Nanobody designs against an Accumulibacter nucleotidyltransferase domain protein

The target is a nucleotidyltransferase domain-containing protein from Candidatus Accumulibacter, and the sequence used may be a single domain of it. The site spans strand residues, neighbouring helices and loops.

Target sequence: MFGHEQSRWDELLQVLRDTFQTNKDIHAAWYYGSVARGEDEPHSDLDIAVIAPDGRVDETVESVRQALREVEDRLYLSCSVVGLSPSDVARLSGGDDWWQNMARDAKILKGVGPEPYAAKLIRQSTKT

Starting nanobody: QVQLVESGGGLVQPGGSLRLSCVDSRSILGTYVTNWYRQAPGKERELVAALIGRRSTYYADSVKGRFTISRDNAKNTVYLQMRDLKPEDTAVYYCNLNRGLFRPDGPWGQGTQVTVSS

Backbone model:
Amino acid sequence: MFGHEQSRWDELLQVLRDTFQTNKDIHAAWYYGSVARGEDEPHSDLDIAVIAPDGRVDETVESVRQALREVEDRLYLSCSVVGLSPSDVARLSGGDDWWQNMARDAKILKGVGPEPYAAKLIRQSTKT
Amino acid sequence: QVQLVESGGGLVQPGGSLRLSCVDSRSILGTYVTNWYRQAPGKERELVAALIGRRSTYYADSVKGRFTISRDNAKNTVYLQMRDLKPEDTAVYYCNLNRGLFRPDGPWGQGTQVTVSS
């Protein structure tokens, strides 16, 4: 029944929270899109954004992908992972449509949400 | 690491349409970001559109409303449908598989030339 599908999302989200908690390169992480809105359909991806330091985005995303492989295969679920750095967030949060749509739907996996995170970056970007 | 082949470029008049193809011999079932970049002579390579996973998309402001990125999983192909083409769209177009946005790391293929000229 539908309980099996909801349970699989809950299990995947728990694996993500556990994985992200132990990865010190992940500054923040969010899921968004149809699953976050409760509008998911069969074969929906879980859309994930992961924030990692400049220069470490690729390695961090690969580590996340490796950690998710077993659970994705076992649960027949798929994750779409996009990596962003603080520089990317600063660029996107200035009015980009994709950012606005993602941030509107976002649920937290680690850290603070997208808008508080972006606001913190703006304060830290005071001229030096 | 992944070999991508671009095709579908050509010469077109302003207002015309082209559909670019990016073929990957491996599956792109939403584990990475598929990007389209373009580079005009003397200019920096710029991100034009991205397919993030299966359905999430990013478009540069200069192409929003005119270009559409999509995927055909059966053919391992990502498309860039370009409509209402303008002379400033003239460039070599490259596809790339990436783990994030604005990550213009290679390797790059030969690309496919789009020329918009009256």

On the target, the strands contribute Asp47, Ser80, Val82, Gly83 and Leu84. One helical stretch supplies Val57, Asp58, Val61, Glu62 and Arg65, and further helical residues include Asp88, Arg91, Leu92 and Trp98, while Asp45 and Asp96 lie in loops. Numbering is sequential along each chain and follows no antibody scheme.

Every structure and outcome here reflects how a prediction model sees the interface, and none comes from an experiment. Each design is made from and compared with the baseline, the best design up to that point.

Design 1. V33L lengthens a side chain in the binder's CDR1, where Val33 rests against target Val82. The design scores below the baseline, and the mutation is dropped. The model cannot place this variant with confidence, so its contacts are unknown. In this setting, leucine may fit against the strand less easily than the compact valine.

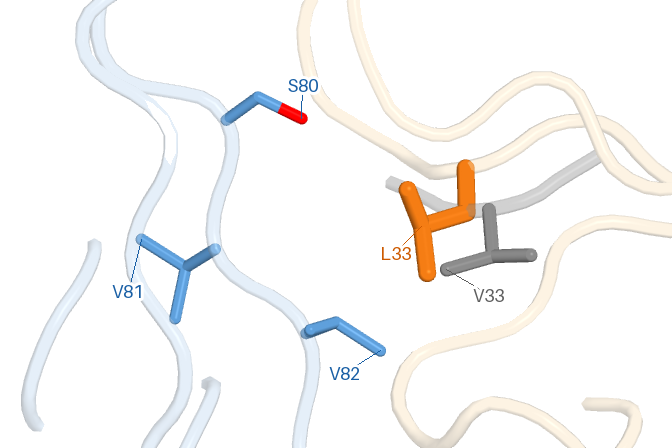
V33L is shown with target Ser80, Val81 and Val82, with the old side chain in gray, the new one in orange and target residues in blue. These views use one predicted model apiece and draw its polar contacts as dashes; only those that persist from model to model count as bonds in the text.

Design 2. Y58W enlarges an aromatic residue in CDR2, where the binder's Tyr58 lies against target Leu92 and Asp96. Predicted affinity rises, and this design becomes the baseline. Trp58 forms a hydrogen bond to target Asp96 and contacts target Trp98. The indole probably suits this spot because it offers both an NH for the aspartate and a broad face for nonpolar neighbours.

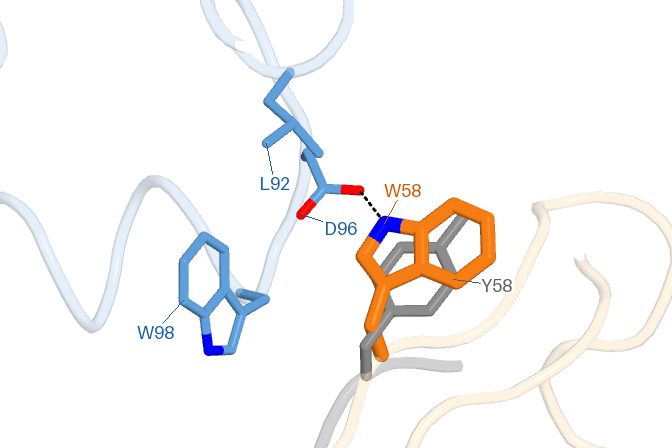
Y58W is shown with target Leu92, Asp96 and Trp98.

Design 3. Y32F+R99K changes two binder residues that meet target Glu62. Tyr32 in CDR1 hydrogen bonds to it, while Arg99 in CDR3 forms a salt bridge with it, lies along target Asp58 and Val61, and pairs backbone to backbone with target Gly83. The combination is predicted to weaken binding and is not kept. Phe32 has no consistent contact, and Lys99 keeps the backbone bond but loses the salt bridge and Val61. Elsewhere, binder Leu101 gains a backbone bond to Gly83 but leaves target Trp98, and binder Thr31 leaves target Arg65. Losing the polar links to Glu62 is a plausible cause, though neither mutation can be blamed separately.

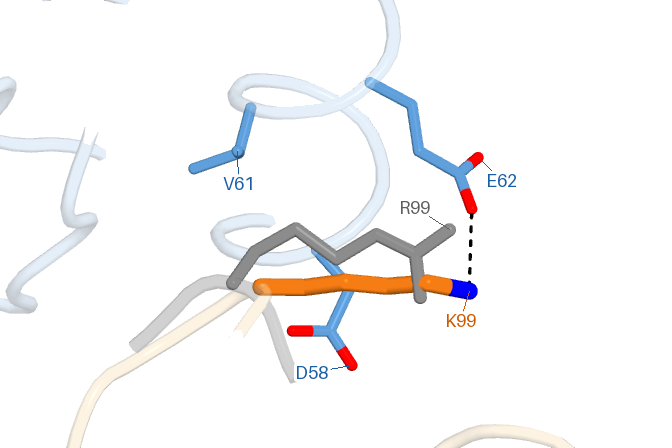
R99K is shown with target Asp58, Val61 and Glu62.

Design 4. I52E puts a carboxylate in CDR2, where the binder's Ile52 sits against target Val82 and Trp98. Predicted affinity falls sharply, leaving the baseline as it is. No reliable arrangement of the complex emerges. The likely problem is that glutamate must shed water to occupy a nonpolar patch that offers its charge little in return.

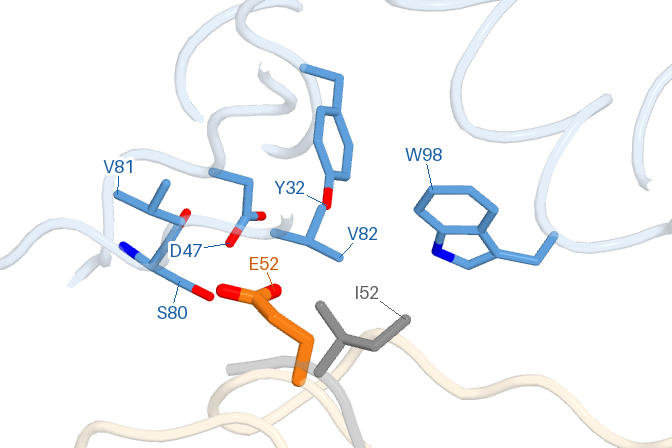
I52E is laid onto the earlier design's pose, with target Tyr32, Asp47, Ser80, Val82 and Trp98.

Design 5. W58H puts a smaller ring in place of the binder's Trp58, which bonds to target Asp96 and touches target Trp98. This design scores far below the baseline and is discarded. Its placement on the target is uncertain. Histidine can also donate a hydrogen bond, so the result suggests that a ring NH is not enough without the larger surface.

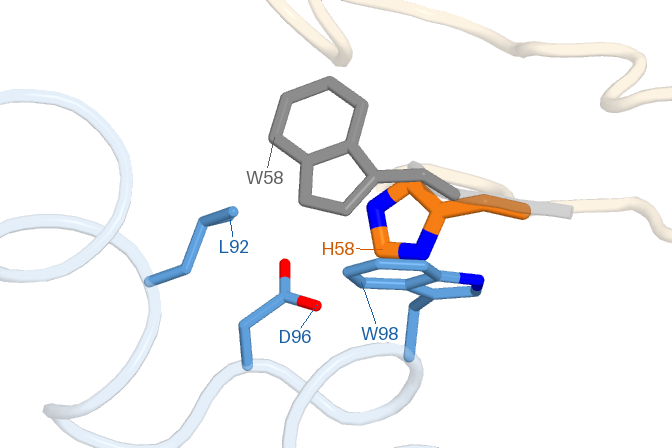
W58H is shown with target Leu92, Asp96 and Trp98.

Design 6. W58F offers a purely hydrocarbon ring where the same tryptophan meets target Asp96 and Trp98. The mutation is predicted to weaken binding greatly, so Trp58 stays. Again the model settles on no trustworthy complex. Phenylalanine and histidine both fare poorly, and tyrosine trails tryptophan more modestly, which suggests that the position favors a large ring carrying a polar group.

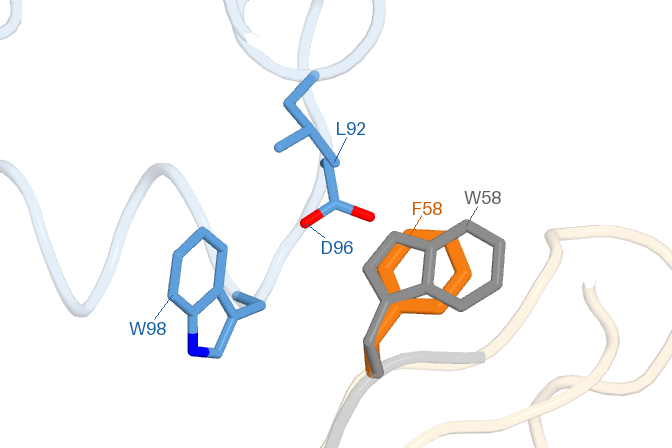
W58F is shown with target Leu92, Asp96 and Trp98.

Design 7. R103S shortens a CDR3 side chain that, in the baseline, only grazes target Val57, Asp58 and Asp88. The design scores above the baseline and replaces it, carrying Y58W+R103S forward. Ser103 hydrogen bonds to target Asp58, and binder Leu101 gains a backbone bond with target Gly83. A small polar residue may let the loop settle closer to the strand than a long, loosely engaged arginine does, even near acidic residues.

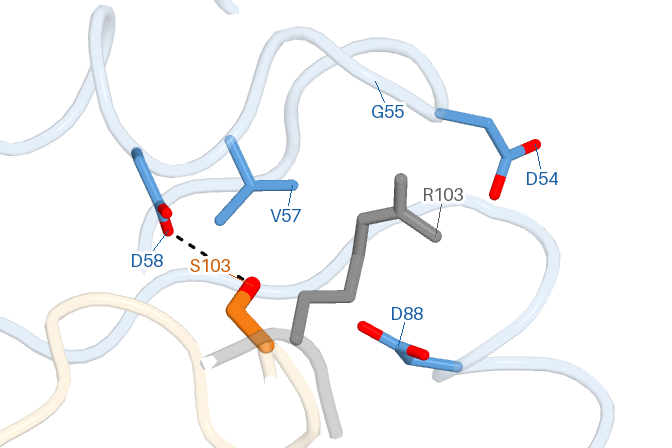
R103S is shown with target Asp54, Gly55, Val57, Asp58 and Asp88.

Design 8. S56D adds a negative charge to CDR2, where the binder's Ser56 hydrogen bonds to target Trp98. Predicted affinity falls steeply, and serine is retained. Asp56 keeps the hydrogen bond and also presses against Trp98, so the contacts do not explain the loss. Partly burying a charge beside the ring may be costly in this particular arrangement.

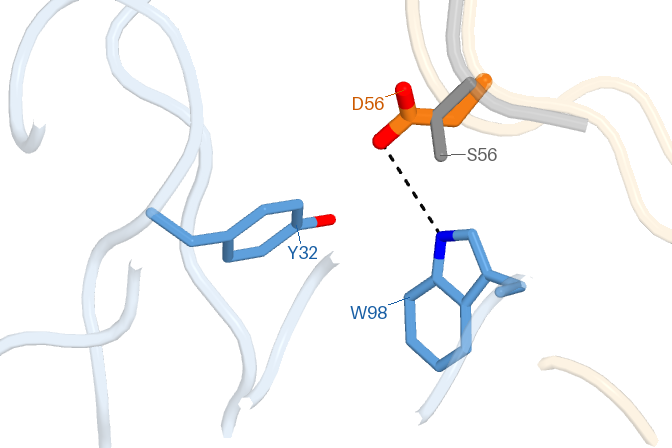
S56D is shown with target Tyr32 and Trp98.

Design 9. G100S+S103T adds a little bulk at two CDR3 positions. Binder Gly100 makes only light contact with target Val57, Asp58 and Gly83, and binder Ser103 bonds to Asp58. The pair scores below the baseline and is set aside. Ser100 now rests on Val57, but Thr103 merely brushes Asp58 and makes no hydrogen bond. That lost bond could be responsible, as could the loss of glycine's backbone freedom, and this design cannot separate them.

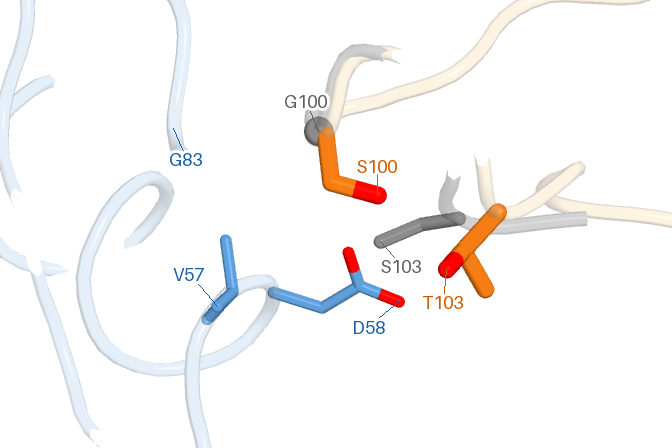
G100S+S103T is shown with target Val57, Asp58 and Gly83.

Design 10. G53E+R99D places acidic residues in CDR2 and CDR3. The backbone of binder Gly53 bonds to target Ser80, while binder Arg99 lies along target Asp58, Val61 and Glu62, with a salt bridge to Glu62 and a backbone bond to Gly83. Together the mutations are predicted to weaken binding severely, and neither is kept. The variant has no dependable binding geometry. Repulsion between Asp99 and the acidic helix is a reasonable guess, but a side chain at binder position 53 could also disturb the contact with the strand.

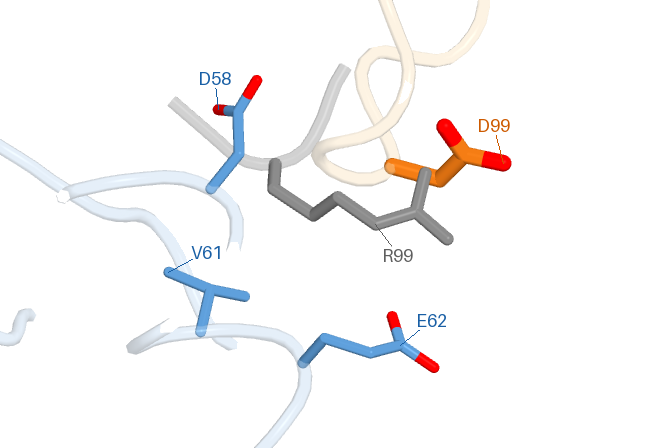
R99D is laid onto the earlier design's pose, with target Asp58, Val61 and Glu62.

Design 11. F102E swaps a ring for a carboxylate in CDR3, where the binder's Phe102 nestles against target Asp88, Arg91 and Leu92. The design scores far below the baseline, which stands. The model gives no convincing placement. Although glutamate could in principle pair with Arg91, it probably gives up the close fit of the ring and brings a like charge near Asp88.

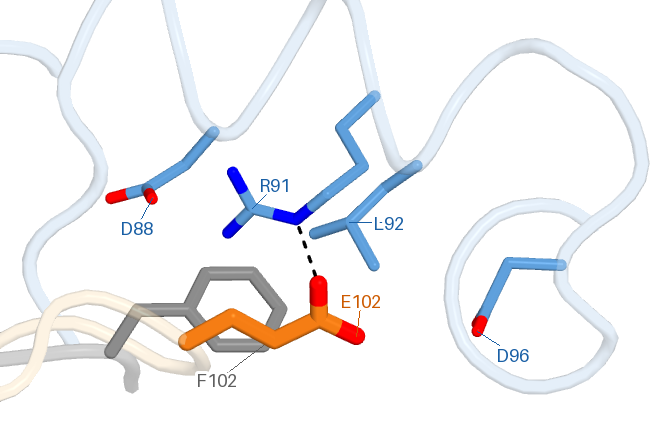
F102E is shown with target Asp88, Arg91, Leu92 and Asp96.

Design 12. F102Y adds a hydroxyl to that same ring beside target Asp88, Arg91 and Leu92. Predicted affinity falls a long way, and Phe102 remains. The complex is too uncertain for its contacts to be read. The hydroxyl may lack room or a bonding partner, and together with the glutamate result this points to a snug site that prefers a nonpolar ring.

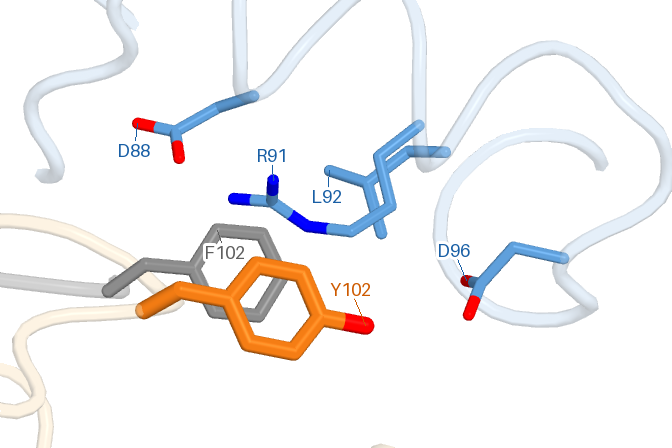
F102Y is shown with target Asp88, Arg91, Leu92 and Asp96.

Design 13. W58Y+D105G restores the starting tyrosine in CDR2 and removes a charge from CDR3. Binder Trp58 engages target Asp96 and Trp98, and binder Asp105 sits near the like charge of target Asp58. The combination scores below the baseline and is not carried forward. Tyr58 rests against target Leu92 and Asp96 without the hydrogen bond. Gly105 scarcely reaches target Asp58, which gains a salt bridge with binder Arg99. Design 2 makes the loss of tryptophan the likelier cause, and the effect of D105G alone is unknown.

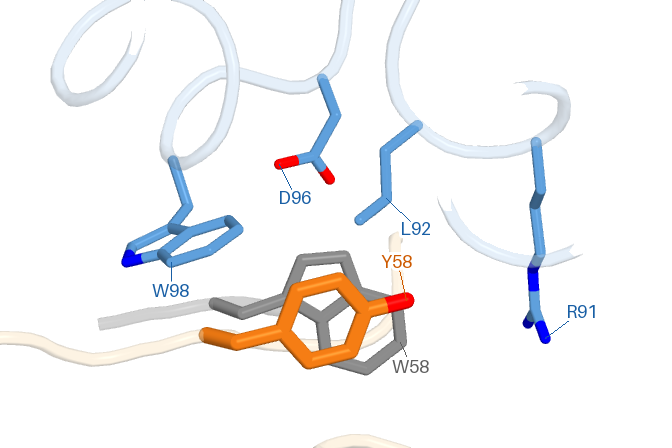
W58Y is shown with target Arg91, Leu92, Asp96 and Trp98.

Design 14. V33L+P104L introduces leucines in CDR1 and CDR3. Binder Val33 touches target Val82, whereas binder Pro104 has no lasting contact with the target. Predicted affinity rises, and both mutations join the baseline. Leu33 only skims target Ser80, and Leu104 finds no regular partner on the target. The backbone of binder Gly100 gains a bond to target Asp58, while binder Gly53 loses its bond to Ser80 and binder Trp58 and Leu101 lose contact with target Trp98. These mixed changes do not readily explain the gain. Since V33L alone scores below the starting design, replacing proline may help by letting CDR3 adjust, but P104L is not tested alone and the background has also changed.

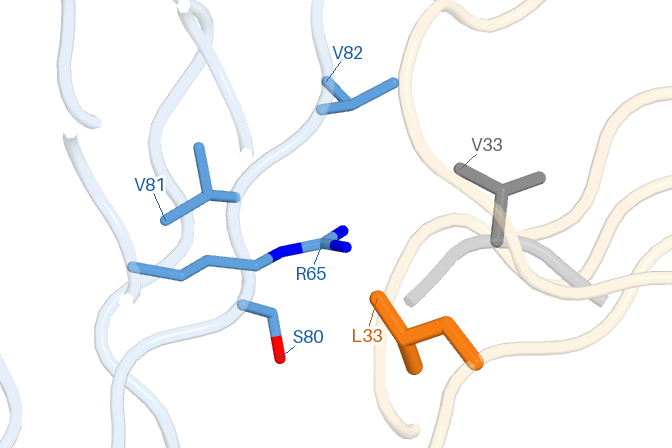
V33L is shown with target Arg65, Ser80, Val81 and Val82.

Design 15. L101Y puts an aromatic residue in CDR3, where the binder's Leu101 lies against target Val82 and Leu84 and shares a backbone bond with Gly83. The mutation is predicted to weaken binding greatly and is dropped. No well-defined complex results. Tyrosine is probably too long and rigid for this spot, and it may push the loop's backbone away from the strand.

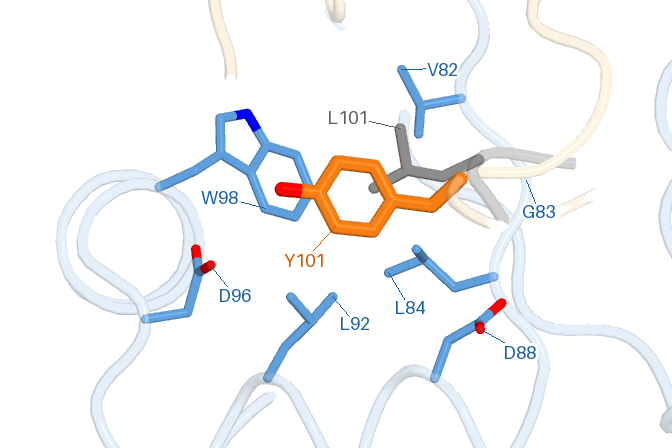
L101Y is shown with target Val82, Gly83, Leu84, Leu92 and Trp98.

Design 16. S56D is made again, now on the baseline that includes V33L+P104L, where binder Ser56 still bonds to target Trp98. Predicted affinity is essentially unchanged, and the baseline keeps serine. This time Asp56 makes no bond to Trp98 and lies near the like charge of target Asp47. These contacts do not explain why it is tolerated, but the contrast with design 8 suggests that its cost depends on how the surrounding loops sit.

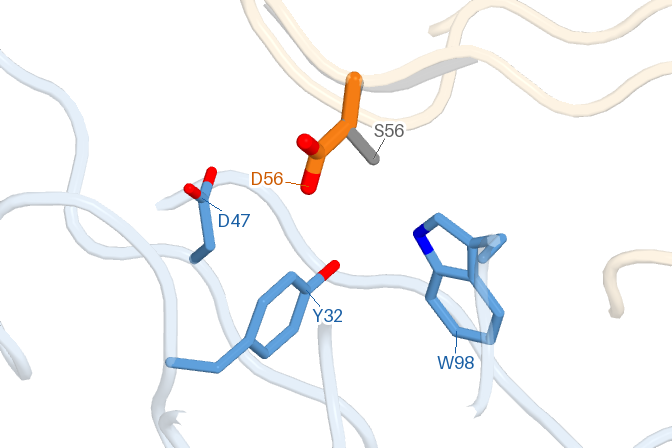
S56D is shown with target Tyr32, Asp47 and Trp98.

The best design overall is design 14, which carries V33L+Y58W+R103S+P104L. It scores far above the starting nanobody, and its interface is predicted with confidence.

Final nanobody: QVQLVESGGGLVQPGGSLRLSCVDSRSILGTYLTNWYRQAPGKERELVAALIGRRSTWYADSVKGRFTISRDNAKNTVYLQMRDLKPEDTAVYYCNLNRGLFSLDGPWGQGTQVTVSS

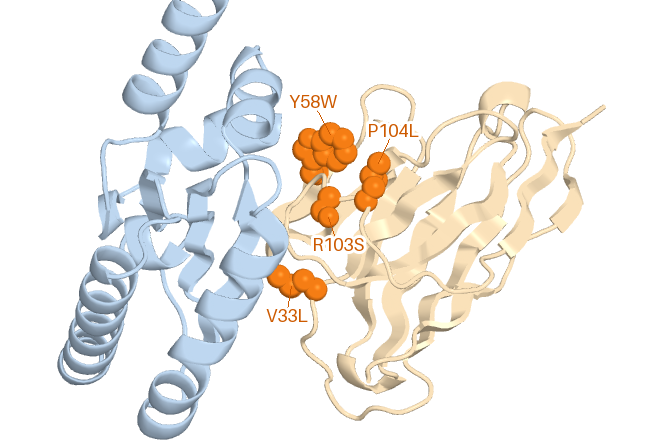
The whole final complex is shown with the target in pale blue, the binder in pale orange and the side chains that differ from the start as orange spheres.

The predictions favor a binder whose CDR3 runs along the target strand, with the backbones of Arg99 and Leu101 bonded to target Gly83. They prefer leucine at binder position 101 against target Val82 and Leu84, and an unsubstituted phenyl ring at 102 against target Asp88, Arg91 and Leu92. A small hydrogen bonding residue, serine, suits position 103, where it joins the backbone of binder Gly100 in engaging target Asp58. Arg99 and Gly100 are reasonable to keep, though the evidence for them, as for Leu33 and Leu104, comes from paired mutations.

In CDR2, the predictions favor nonpolar Ile52 over target Val82 and Trp98, neutral Ser56 bonded to Trp98, and tryptophan at position 58, which covers target Leu92 and bonds to Asp96. They disfavor acidic residues at binder positions 52 and 102, smaller rings at 58, and tyrosine at 101 or 102. Added negative charge deserves caution across this acid-rich site, since no design that introduces an aspartate or glutamate is predicted to strengthen binding.